Biochemist: The target is a bacterial dTDP-4-dehydrorhamnose 3,5-epimerase, with this sequence: MNEVLLEGVVITLLKEIFDPKGSVLHMIRVDDPEYKGFGECYFSEVNPGSIKAWKFHKKQTQNFTVPLGKIKLVLFDNREDSKTKGKVQEIILGRPGYYRRVKIPPRIWYGFTCVSDDKAFVVNFTDTPHDPTESERLPEYDPFVPFNWNQ

The starting minibinder is: QTLLEGIEGYFEGFEDLVKELISAIEKREKAREQLANSSGEEAKKLKQEIELLTEYIIVLIQLIPEAVETIIELIEQYIKQLQQ

Structural biologist: All the structures and binding outcomes here are computed predictions, not experimental measurements.

Biochemist: The first mutant combines G13Q and E55D. Binder G13, in helix 1, grazes target G97 and Y98, while E55, in helix 2, forms a salt bridge with target K83. What happens?

Structural biologist: The pair is predicted to boost binding and becomes the working design. Q13 lies against target Y98 and hydrogen bonds to R100 and the G97 backbone. The shorter D55 keeps the salt bridge. A few contacts fade, including hydrogen bonds from binder K27 and Y56 to target N2. Glutamine probably helps by reaching polar groups that glycine cannot, though neither substitution is tested alone.

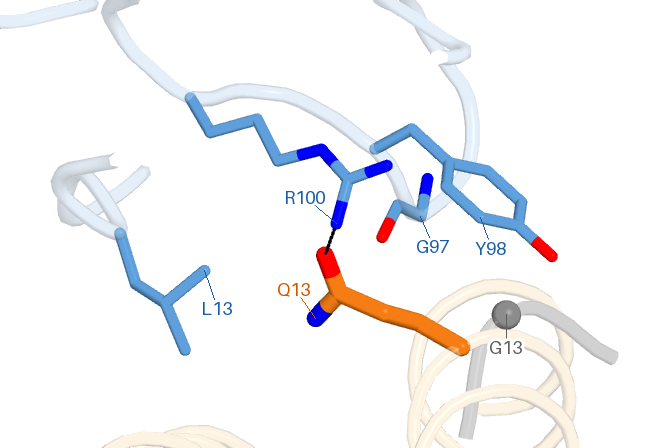
G13Q beside target L13, G97, Y98 and R100, with the old side chain gray, the new one orange and target residues blue. The close-ups each come from a single predicted structure, whose polar contacts are dashed; the text follows the consensus of the predictions, so the two can differ.

Biochemist: What about S38A? That binder loop serine has no steady contact with the target.

Structural biologist: Predicted binding is essentially unchanged. Alanine finds no partner either, and the serine stays.

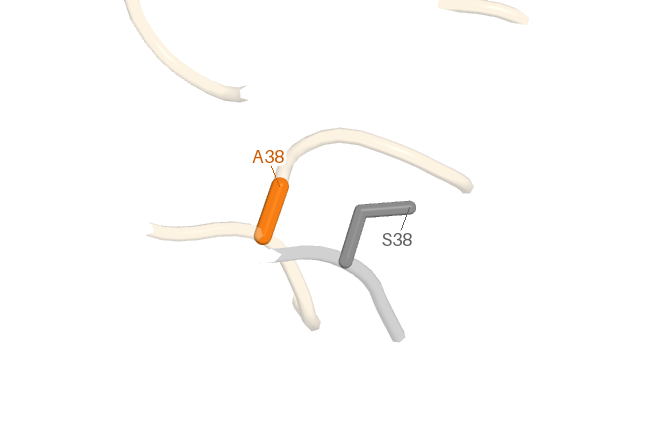
S38A, with no target residue close enough to draw.

Biochemist: Next come Q1M and L52I. The binder's N-terminal Q1 has no regular partner, and L52 in helix 2 rests on target V4, K83 and T84.

Structural biologist: This mutant outperforms the working design in silico, so both substitutions carry forward. Binder M1 settles against target R95 and P96, while I52 keeps V4 and T84 but lets go of K83. Binder K19, E20 and S23 also gain contacts with the target's N-terminus. Methionine plausibly adds nonpolar contact with the proline ring and the arginine's carbon chain, but isoleucine may contribute too.

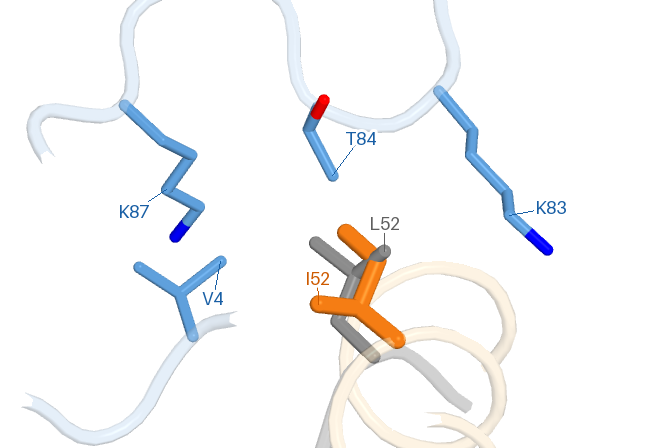
L52I beside target V4, K83, T84 and K87.

Biochemist: And L63Y with E66L? In binder helix 2, L63 sits against target L13, and E66 only brushes it.

Structural biologist: The predicted effect is strongly negative, and the pair is dropped. The binder no longer has a reliable placement, so there are no new contacts to interpret. Tyrosine may be too bulky beside target L13, or losing the glutamate may matter.

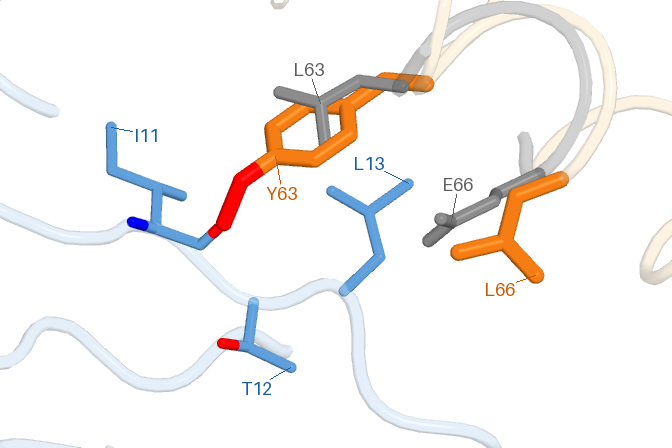
L63Y and E66L beside target I11, T12 and L13.

Biochemist: How do E8K and F11I fare? Neither helix 1 residue touches the target consistently.

Structural biologist: Together they are predicted to boost binding, and both join the working design. Neither new side chain engages the target, and binder Q13 loses its hydrogen bond to the target G97 backbone. The contacts don't explain this gain.

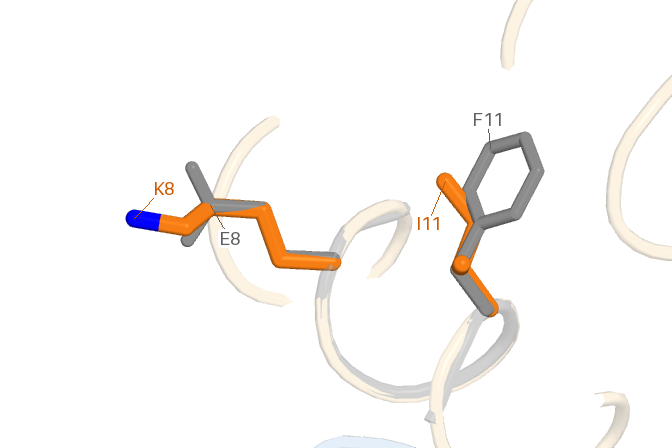
E8K and F11I, with no target residue within drawing range.

Biochemist: Now take Y10A and V59S. Binder Y10 hydrogen bonds to target E16 and leans on G97, while V59 nestles against target L5.

Structural biologist: The mutant underperforms in silico and is set aside. A10 loses the hydrogen bond and only skims G97, and S59 hardly reaches L5. Binder E66 gains contact with target L13, and Q77 with the E16 backbone, but binder E20 comes close to the like-charged target E3. The likely cost is lost packing, from removing an aromatic ring and putting a small polar group opposite a leucine, though their shares can't be separated.

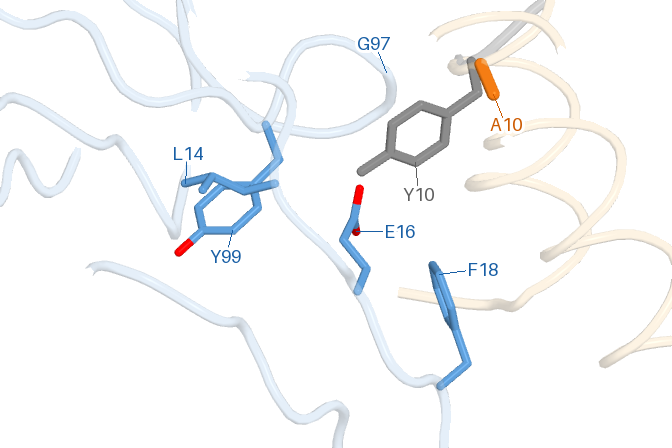
Y10A beside target L14, E16, F18, G97 and Y99.

Biochemist: What of G6A and Q48K? Binder G6 lightly touches target F18, and Q48 hydrogen bonds to the backbone of target K83.

Structural biologist: The predicted effect is neutral, so neither is kept. A6 grazes target F18 and P96, and K48 lies along K83 without the hydrogen bond. Binder L74 and Q77 also lose their contacts with F18. Either these changes offset one another or each matters little.

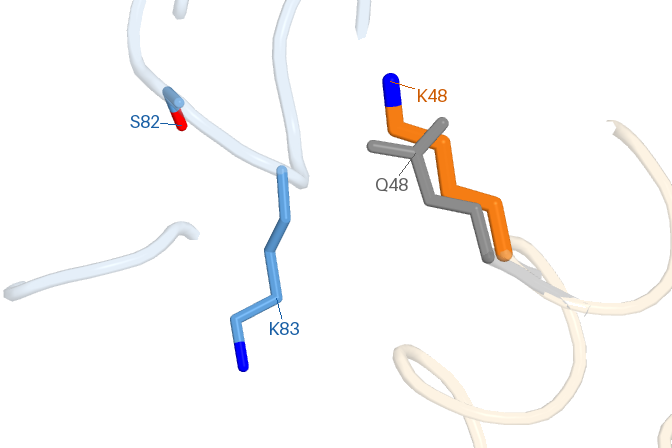
Q48K beside target S82 and K83.

Biochemist: Then there's E12K with Y56W. Binder E12 just reaches target Y98, and Y56 covers target E3, V4 and L5.

Structural biologist: That combination is predicted to diminish binding and isn't adopted. K12 rests on Y98, while W56 keeps V4 and L5 but trades E3 for target I11. Binder Q13 regains its hydrogen bond to target G97, whereas binder E20 loses its own to the target N2 backbone. The larger ring may disturb the fit along the target's N-terminus, or the charge reversal may be responsible.

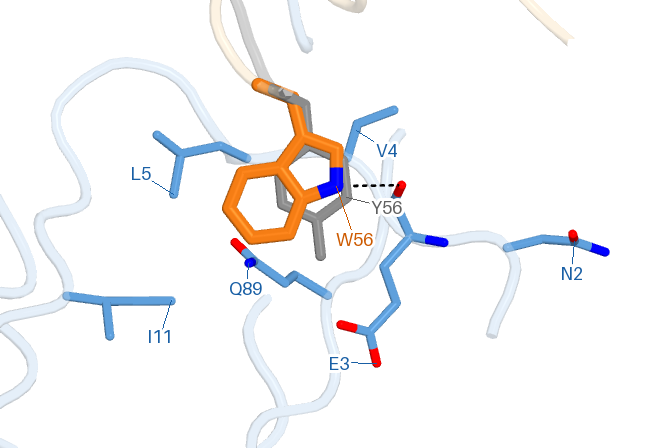
Y56W beside target N2, E3, V4, L5, I11 and Q89.

Biochemist: Suppose E12L is paired with I52M. Binder E12 has that faint contact with target Y98, and I52 sits on target V4 and T84.

Structural biologist: In silico it underperforms by a wide margin, and the working design stands. L12 still only grazes Y98, and M52 keeps both partners while extending to target K87. Binder Q13 again bonds to target G97, but binder Q48 loses its hydrogen bond to the target K83 backbone. Those shifts hardly explain so large a drop. Both mutants that replace E12 fare worse, hinting that the glutamate matters, but each carries a second substitution.

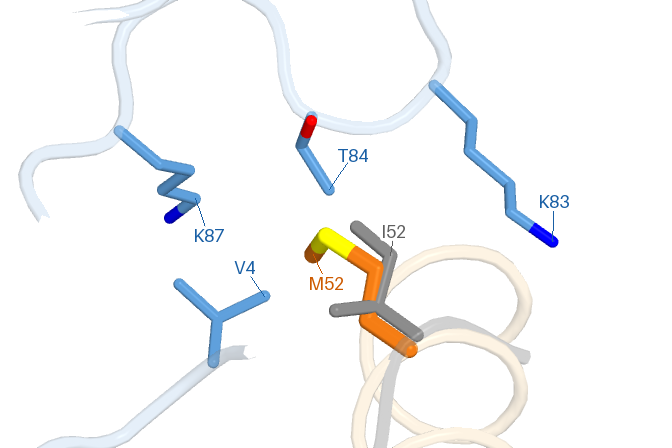
I52M beside target V4, K83, T84 and K87.

Biochemist: What does A67V do? That alanine in binder helix 2 makes only glancing contact with target L13.

Structural biologist: Its predicted effect is positive, and it enters the working design. V67 fits against L13, while binder Q13 recovers its hydrogen bond to the target G97 backbone and lies against R100. As the only substitution, valine earns the credit, probably because its branched, nonpolar side chain fills space beside the leucine that alanine leaves open.

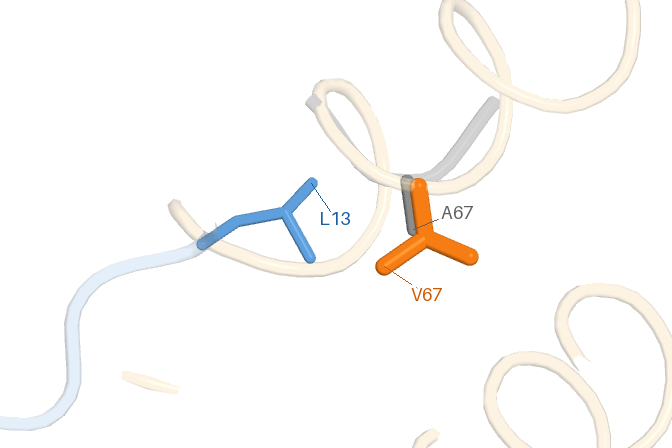
A67V beside target L13.

Biochemist: And N37K, where the helix 1 asparagine has no lasting target contact?

Structural biologist: It performs about the same in silico and isn't retained. The lysine doesn't engage the target either.

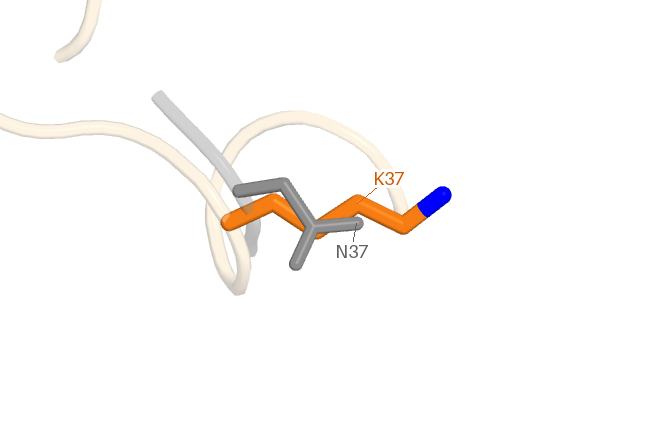
N37K, with no target residue near enough to show.

Biochemist: Consider L46D and Q83N. Both binder residues are in helix 2, without stable contacts to the target.

Structural biologist: Predicted binding holds level, and both are left behind. Neither replacement finds a partner. A salt bridge appears between binder E49 and target K87, with no evident net benefit.

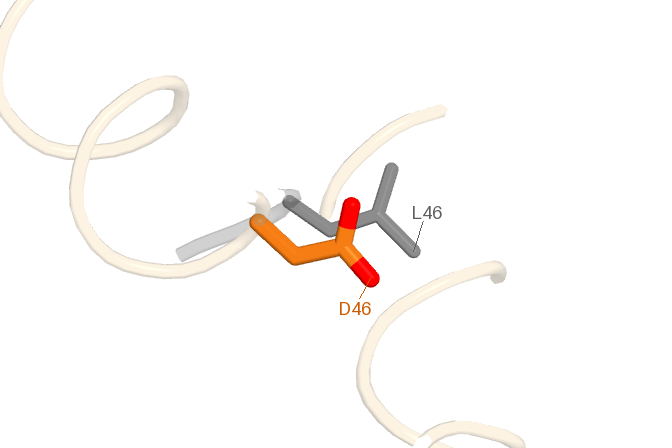
L46D, with no target residue close enough to appear.

Biochemist: How about Y10P and E66K? Binder Y10 has its hydrogen bond to target E16 and its contact with G97, and E66 skims target L13.

Structural biologist: They are predicted to diminish binding sharply and are discarded. No dependable bound arrangement emerges. Proline removes the tyrosine's ring and hydroxyl, and lacks the backbone NH that a helix uses, so it is a natural suspect. However, both mutants that replace E66 lose a reliable placement, so that glutamate may matter more than its light contact suggests.

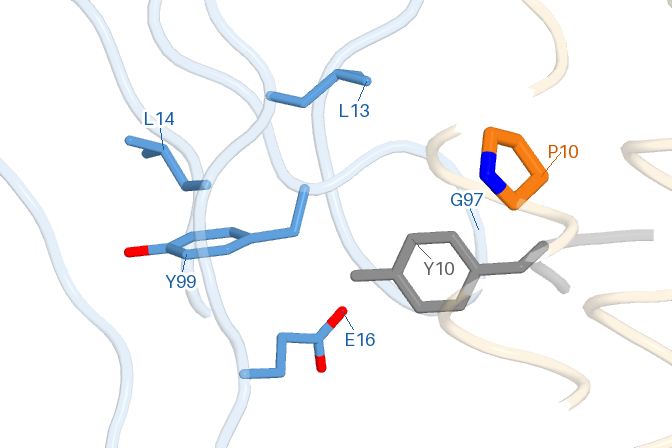
Y10P beside target L13, L14, E16, G97 and Y99.

Biochemist: What about E29Q? This helix 1 glutamate has no steady partner on the target.

Structural biologist: Removing the charge has no appreciable predicted effect. Glutamine also stays out of the interface, and E29 remains.

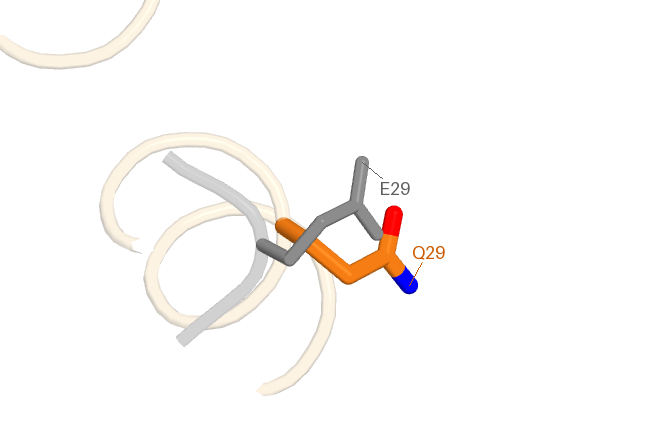
E29Q, with no target residue in drawing range.

Biochemist: Next are K19R and I22T in helix 1. Binder K19 brushes target M1, and I22 makes no regular target contact.

Structural biologist: The mutant matches the working design in silico and doesn't replace it. R19 lies more fully against target M1, while T22 finds no partner. Closer contact with that terminal residue seems to add little in this pairing.

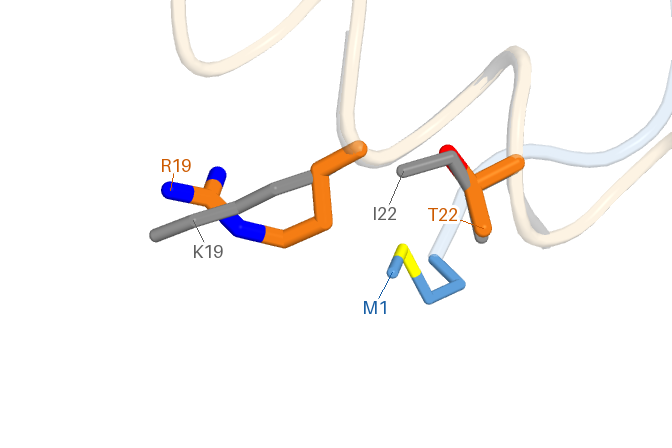
K19R and I22T, with target M1.

Biochemist: And A31F with I72A, one in each binder helix, neither consistently touching the target?

Structural biologist: Again the predicted effect is neutral, and neither carries forward. Both positions remain out of contact, and the salt bridge from binder E49 to target K87 reappears without an apparent gain.

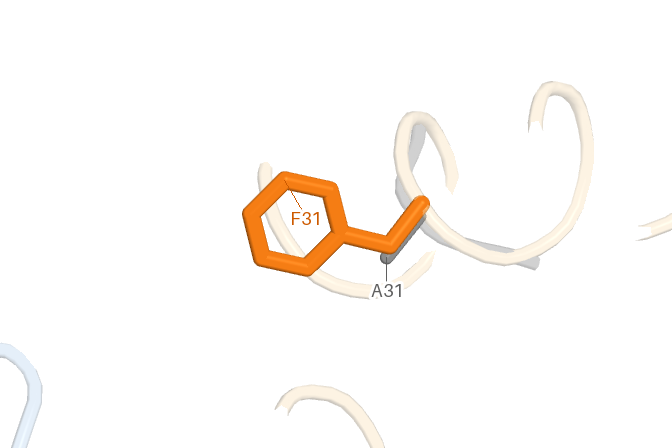
A31F, with no target residue close enough to show.

Biochemist: What happens with E15K and P65G? Neither binder E15 in helix 1 nor P65 in helix 2 has a persistent target contact.

Structural biologist: Predicted binding stays much the same, as does the working design. Neither new residue engages the target, although binder L63 picks up contact with target I11.

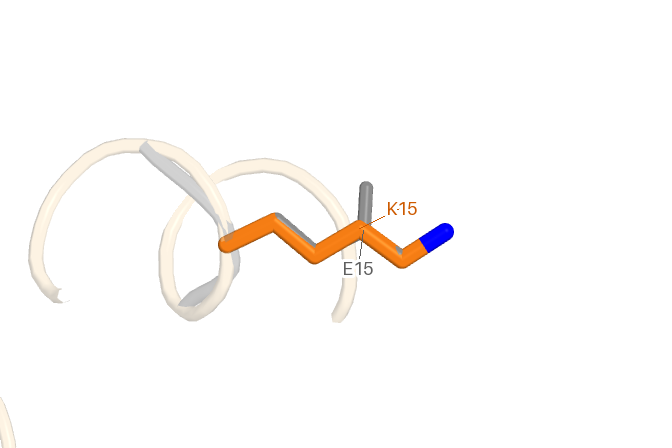
E15K, with no target residue near enough to draw.

Biochemist: Which design comes out best overall?

Structural biologist: The one carrying Q1M, E8K, F11I, G13Q, L52I, E55D and A67V. It far outperforms the starting design in silico, and its interface is predicted with confidence.

Its sequence is: MTLLEGIKGYIEQFEDLVKELISAIEKREKAREQLANSSGEEAKKLKQEIEILTDYIIVLIQLIPEVVETIIELIEQYIKQLQQ

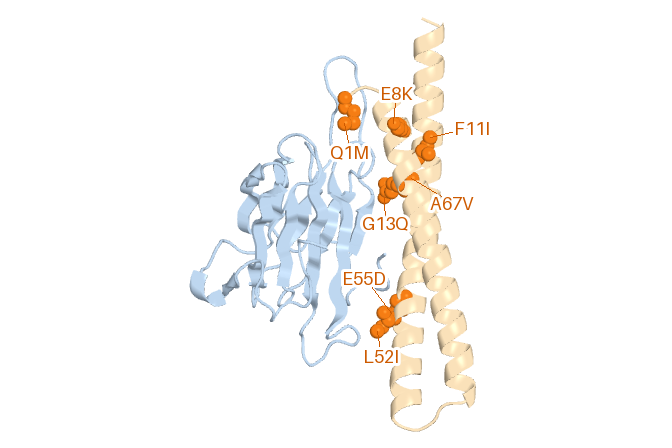
The final complex, with the target pale blue, the binder pale orange and side chains that differ from the start as orange spheres.

Biochemist: So what does this target want from a binder?

Structural biologist: The predictions favor nonpolar side chains of moderate size against its leucines and valine: binder V67 on target L13, V59 on L5, and I52 on V4 and T84. V67 has the clearest support. Binder Y56 lays an aromatic ring across target E3, V4 and L5. Binder M1, L3 and L74 meet target F18, with the methionine also covering R95 and P96.

Polar groups complete the modelled interface. Binder Y10 hydrogen bonds to target E16, Q13 to G97 and R100, and D16 to Y98. Binder E20, Q48 and Q77 bond to the target backbone at N2, K83 and F18, respectively. The binder's acidic E51 and D55 pair with target K83, and its basic K27 with target E3.

As for what to avoid, the predictions disfavor alanine or proline at binder position 10, methionine at 52, tryptophan at 56, serine at 59, tyrosine at 63, and lysine or leucine at 12 or 66. All of these come from paired substitutions, so the individual blame is uncertain. Changes away from the interface are mostly neutral in silico, with E8K and F11I together as the unexplained exception.